Mutating a minibinder against a PucR family transcriptional regulator

The target was a PucR family transcriptional regulator from Nonomuraea mesophila, possibly a single domain of it, and the binder was a 77-residue helical miniprotein. All structures and binding effects here were computed, not observed in experiments.

Target sequence: MLARSPDTTAALAATLDPLLARPELLTTLREYLRHGMSARATARALYVHPNTVPYRLRTIEQLLGRSLSDVTGLTDVLIALHHLDMDSAPAPAGPS

Starting design: SNKEFIEIFIKKLKEKGPTTMEEVLEILEEVRAKPKSERGKRLAEFVELLIRAVFKVGKGESFEKQLDKIIEYLEKL

This is the structural model for those sequences.
């Protein structure tokens, strides 16, 4: 009887923390997944050079410690992104 | 209610016994029309992305294994 996988939604969302400071990488990842994991289609949608997306994806994999070419790594990232979106709370009260 | 969408989808997958990704996506479209909230629409979009991603990356595995992984992940939501 061992604890549940450390890949639980909450643990995976914390793994995405490095991307929170890198919004262009996070946007690139979301568009990549939305465009059927086509780097070319993603580059066109983001209006960037075709070489930019492969470079950003490699950086994303390094920051996350997950491969997007492996089913387990890919699904971990997908679930983590979904959890991150669900954890986006309403804006806090302003500084005033 | 988000779990209700997922539970209905899983139930239909088991009832209809799809044998292709296209059939899985057709079943999703039947269930997807029910969520009217923005949160429900986001969940339906996520489920579609998950289905497509598993079939694209895991195409070296049998359809049954790919579908089992999808159901397994959906049950963890």

The starting design lay against the target mainly through helix 3. Binder Arg39, Leu43, Phe46, Leu50 and Ala53 followed the target's helical surface from Met86 to Leu74. Further along, binder Lys56 hydrogen-bonded to the backbone of target Gly36 and Met37, and binder Val57 rested beside Met37. Helix 4 contributed Tyr73, at target Thr75 and Ile79.

Step 1. Ala53Met enlarged a helix 3 residue that packed against target Leu74. Its predicted effect on binding was unfavorable. The variant could not be placed reliably on the target, perhaps because methionine needed more room than this spot offered.

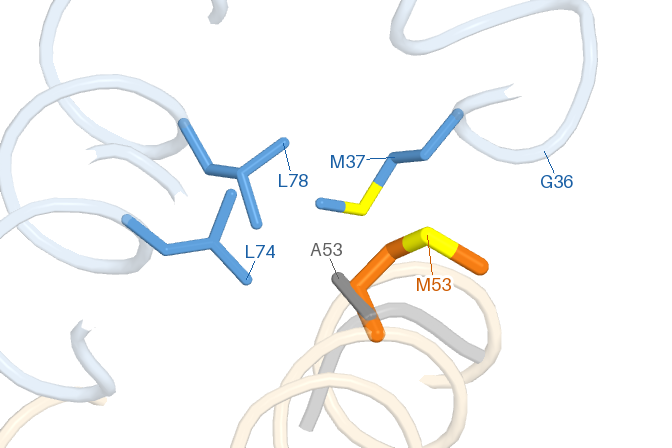
Binder mutation Ala53Met near target Met37, Leu74 and Leu78, with the old side chain gray, the new one orange and target residues blue. These views use one predicted model apiece and draw its polar contacts as dashes; some don't hold up in repeat predictions, and the text doesn't count them.

Step 2. Val57His replaced a valine nestled among target Met37, Ser69, Asp70, Val71 and Leu74. The variant's predicted affinity came out behind that of the working design. Again no dependable binding arrangement emerged. A polar, rigid ring probably suited this largely hydrophobic patch poorly.

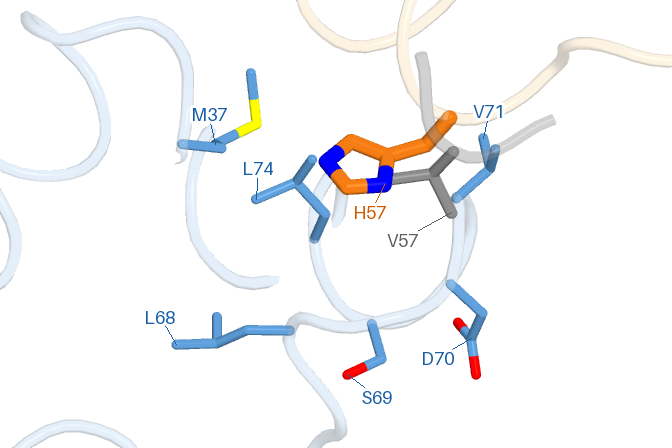
Val57His with target Met37, Ser69, Asp70, Val71 and Leu74.

Step 3. Lys69Leu changed a helix 4 lysine that only grazed target Val71. In simulations, the variant was predicted to bind about as favorably as the working design, and it was not kept. Leucine did pack against Val71, but the contact apparently added little.

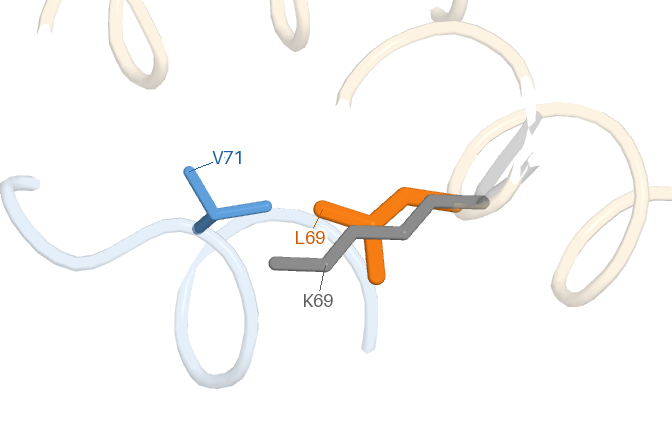
Lys69Leu beside target Val71.

Step 4. Tyr73Arg replaced the tyrosine that hydrogen-bonded to target Thr75 and lay against Thr75 and Ile79. The computed effect on binding was strongly favorable, and the variant became the working design. Arginine preserved those contacts and added a salt bridge to target Asp76. Its long stem could cover the same surface while its charged tip reached the carboxylate, which likely explained the gain.

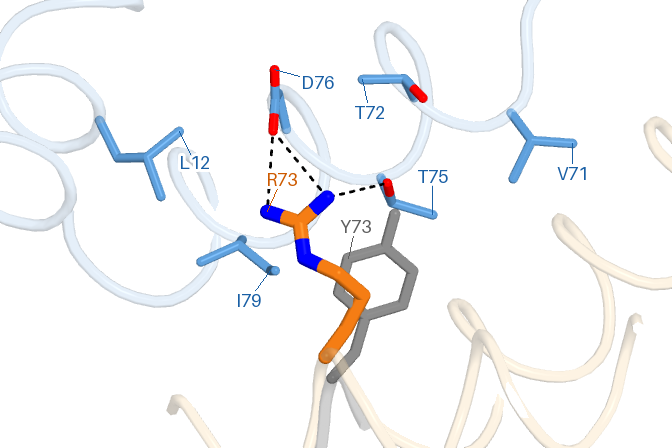
Tyr73Arg with target Thr75, Asp76 and Ile79.

Step 5. Arg42Tyr, Leu49Asn and Lys76Glu were made together. Arg42 had hydrogen-bonded to the backbone of target Asp85 and packed on Met86, Leu49 had brushed target Leu33, Arg34 and Leu78, and Lys76 had no lasting contact. Predicted affinity fell far behind the working design. Tyr42 touched Met86 and Ala89 but lacked the hydrogen bond, Asn49 only skimmed Leu78, and Glu76 had no steady partner. The lost bond or the polar residue beside target leucines may have hurt, but the three effects could not be separated.

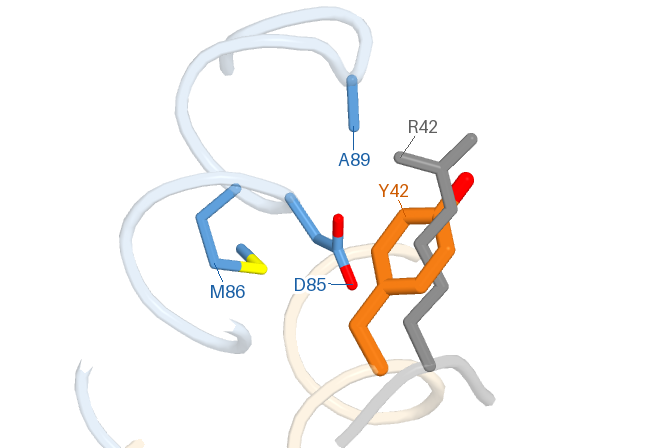
Arg42Tyr with target Asp85, Met86 and Ala89.

Step 6. Phe46Gln, Leu50Met and Leu77Thr altered three packing residues: Phe46 at target Leu78, Ile79 and His82, Leu50 at Thr75, and the terminal Leu77 at Ile79. The modelled variant bound far less favorably than the working design. Gln46 hydrogen-bonded to the Leu78 backbone and touched His82, Met50 lay on Leu78 and Ile79, and Thr77 on His82. Binder Arg42 also lost its packing on Met86. With so much rearranged, no single mutation could be blamed.

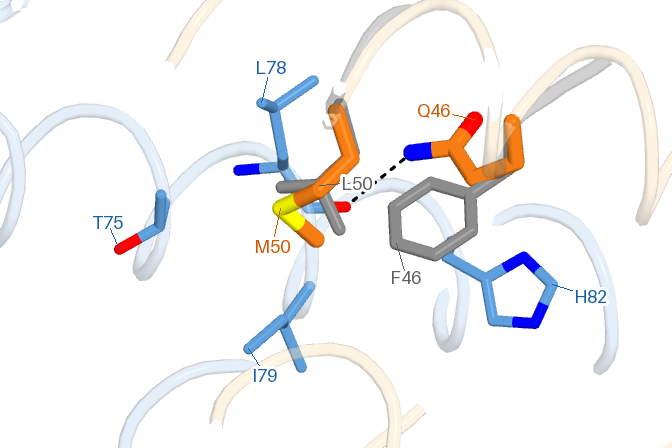
Phe46Gln and Leu50Met with target Thr75, Leu78, Ile79 and His82.

Step 7. Phe46Tyr added a hydroxyl to the ring resting on target Leu78, Ile79 and His82. The predicted effect was unfavorable. Tyrosine packed on Leu78, Leu81, His82 and Asp85 and hydrogen-bonded to Asp85, but left Ile79. Binder Leu49 gained target Leu78, and binder Lys76 gained Ile79 and a backbone hydrogen bond with His83, while binder Leu50 lost Thr75. The contacts did not clearly explain the decline, though the longer side chain may have shifted the fit.

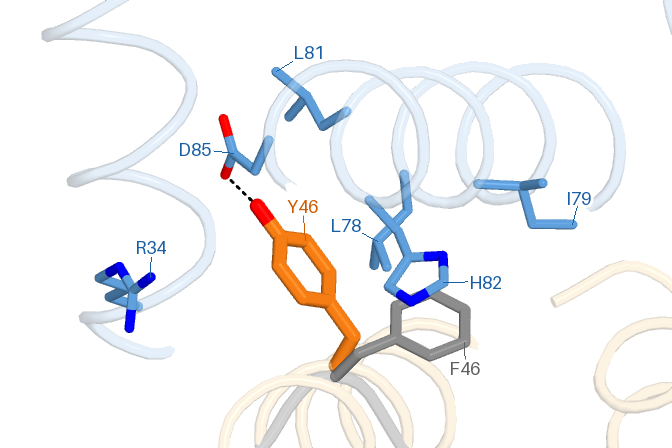
Phe46Tyr with target Leu78, Ile79, Leu81, His82 and Asp85.

Step 8. Phe46Ser, Arg73Met and Leu77Val were combined. They replaced the ring at target Leu78, Ile79 and His82, the arginine bonded to Thr75 and Asp76, and the leucine at Ile79. Computed affinity came out far behind the working design. No reliable complex was found, so the new contacts were unknown. Methionine could not supply arginine's salt bridge, a plausible cause that this step did not isolate.

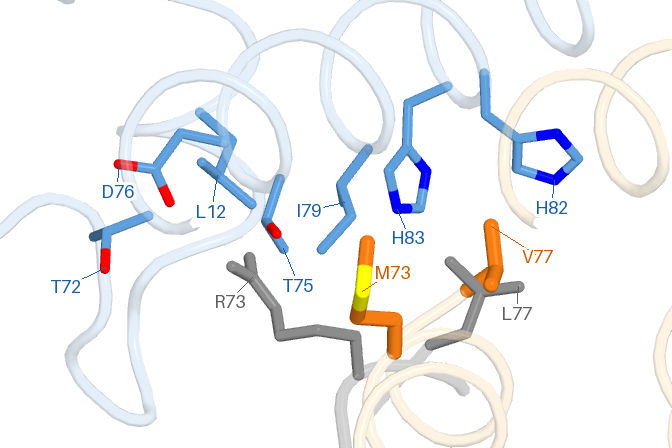
Arg73Met and Leu77Val with target Thr75, Asp76, Ile79 and His82.

Step 9. Phe46Ser alone removed the ring from target Leu78, Ile79 and His82. In simulations, the variant was predicted to bind more favorably than the working design, and it took that design's place. Serine touched His82 and hydrogen-bonded to it. Binder Glu45 gained a salt bridge to target Arg34, binder Leu50 moved from Thr75 to Leu78, and binder Lys76 reached Ile79. A small polar residue may have let helix 3 settle better than either aromatic ring did. This also suggested that the loss in step 8 involved the other two mutations.

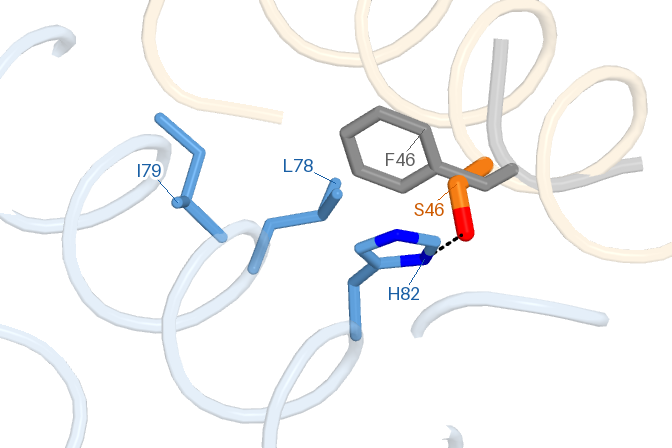
Phe46Ser with target Leu78, Ile79 and His82.

Step 10. Lys69Arg exchanged one positive side chain for another, at a position that now packed against target Val71. The predicted effect was essentially null, and the mutation was set aside. Arginine kept that contact and found no charged partner, while binder Arg42 lost its hydrogen bond to the Asp85 backbone at no evident net cost.

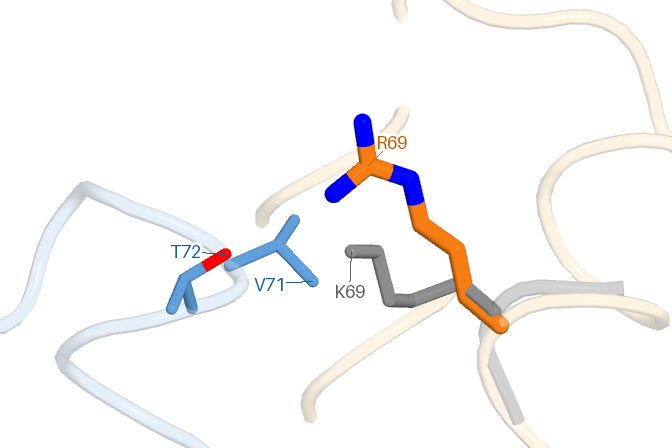
Lys69Arg near target Val71 and Thr72.

Step 11. Lys69Ala cut back the same lysine at target Val71. Predicted affinity came out about even with the working design, which stayed unchanged. Alanine hardly reached Val71, and binder Leu50 regained Thr75. With leucine, arginine and alanine all performing like lysine, this contact seemed to matter little.

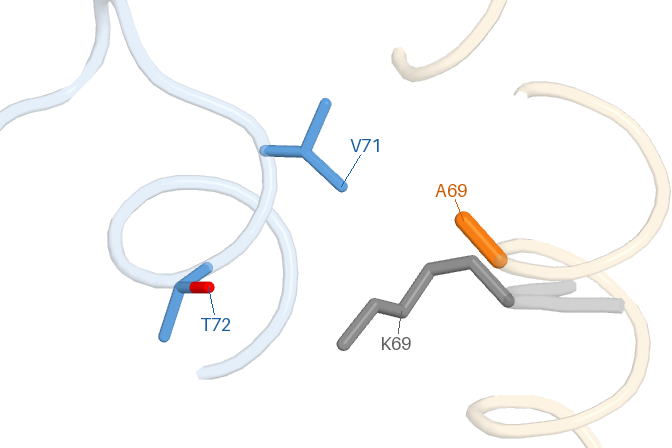
Lys69Ala near target Val71 and Thr72.

Step 12. Arg73Ile replaced the arginine that packed on target Thr75 and Ile79 and bonded to Thr75 and Asp76. The modelled variant bound far less favorably than the working design. Isoleucine kept the packing but lost both the hydrogen bond and the salt bridge. Other binder contacts went too: Arg42 with Met86, Glu45 with Arg34, and the Lys76 backbone hydrogen bond with His83. Arginine's polar tip apparently helped anchor the wider interface.

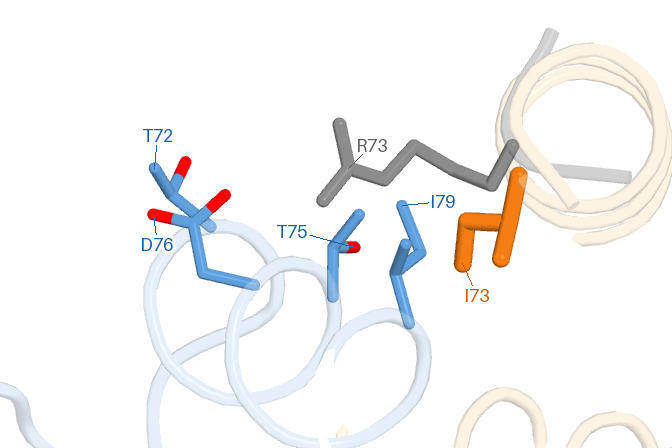
Arg73Ile with target Thr75, Asp76 and Ile79.

Step 13. Arg42Ile, Val57Leu and Lys76Ala came together. Arg42 had contacted target Asp85 and Met86, Val57 the patch around Met37, Val71 and Leu74, and Lys76 both Ile79 and His83. The computed effect was favorable, and all three entered the working design. Ile42 packed on Asp85 and Met86 without the hydrogen bond, Leu57 kept valine's partners except Asp70, and Ala76 kept both of lysine's contacts. Binder Glu38 gained target Pro90, Leu50 regained Thr75, and Leu77 gained a backbone hydrogen bond with His82, while binder Ala53 left Leu74. Better hydrophobic packing was a possible reason, though no one mutation could take the credit.

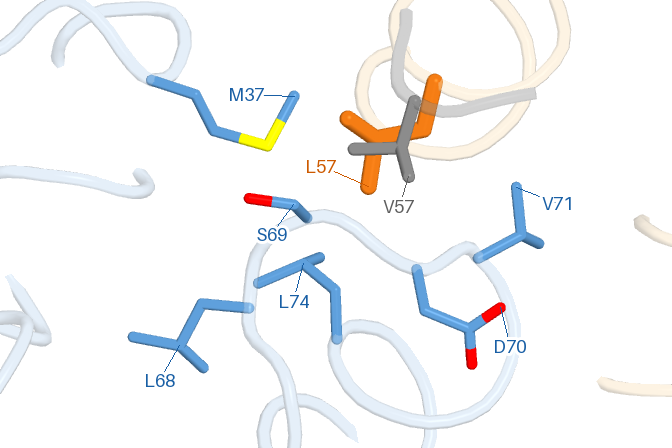
Val57Leu with target Met37, Ser69, Val71 and Leu74.

Step 14. Lys3Arg in helix 1 was combined with Leu67Val and Glu75Ser in helix 4, all at positions without a persistent target contact. Predicted affinity came out about level, and the working design was retained. The replacements made no steady contacts either, which probably explained the indifference.

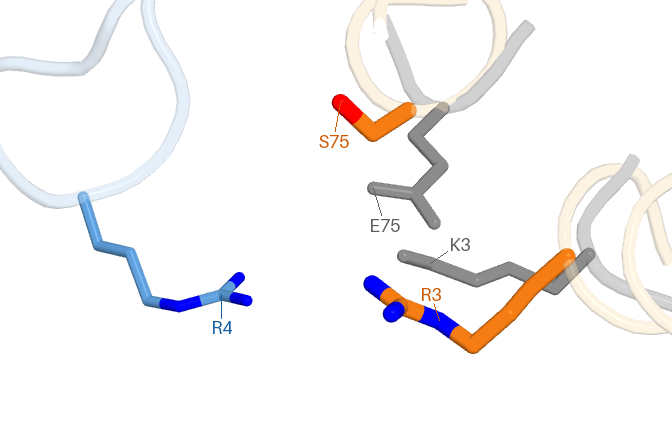
Glu75Ser and Lys3Arg, with target Arg4.

Step 15. Lys3Gln removed the charge from that helix 1 lysine, which had no regular target partner. In simulations, the variant was predicted to bind about as favorably as the working design, and it was not adopted. Glutamine likewise found no partner, and binder Glu38 lost target Pro90 without apparent penalty.

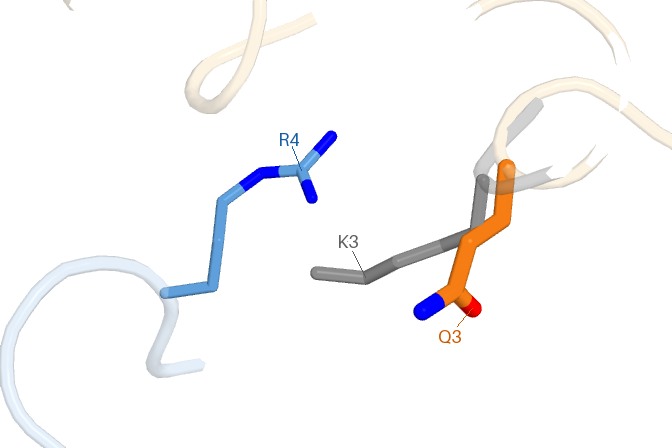
Lys3Gln, with target Arg4.

Step 16. Lys3Met put a hydrophobic side chain in place of the same unpartnered lysine. The predicted effect was close to null, and the working design stood. Methionine made no lasting contact, consistent with position 3 lying outside the interface.

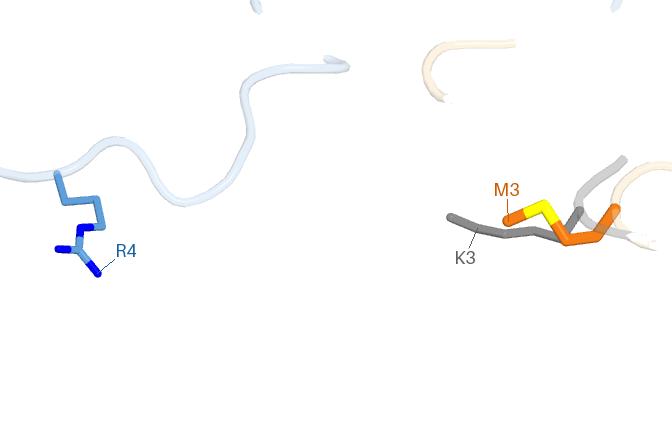
Lys3Met, with target Arg4.

The best design was the one from step 13, carrying Arg42Ile, Phe46Ser, Val57Leu, Tyr73Arg and Lys76Ala. It was predicted to bind far better than the starting design, with a confidently modelled interface.

Final design: SNKEFIEIFIKKLKEKGPTTMEEVLEILEEVRAKPKSERGKILAESVELLIRAVFKLGKGESFEKQLDKIIERLEAL

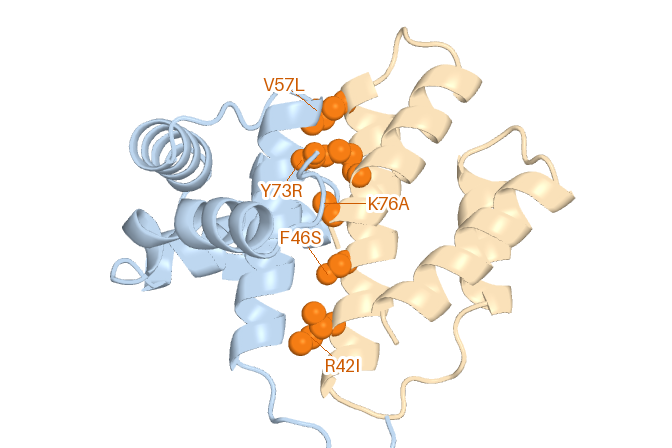
The whole final complex, with the target pale blue, the binder pale orange and side chains that differ from the start as orange spheres.

For this target, the predictions most clearly favored arginine at binder position 73, lying across target Thr75 and Ile79 and paired with Asp76. They preferred a small hydrogen-bonding serine at 46, facing His82, and an aliphatic side chain at 57, among Met37, Val71 and Leu74. Isoleucine at 42, leucine at 57 and alanine at 76 were favored as a set. Binder leucines 43, 49, 50 and 77, the Glu45 salt bridge to target Arg34, and the Lys56 hydrogen bonds to the target's Gly36 and Met37 backbone supported the modelled interface, though none was tested alone. Binder positions 3 and 69 tolerated every substitution tried. The predictions argued against a purely hydrophobic residue at 73, an aromatic ring at 46, histidine at 57, and methionine in place of the small alanine at 53.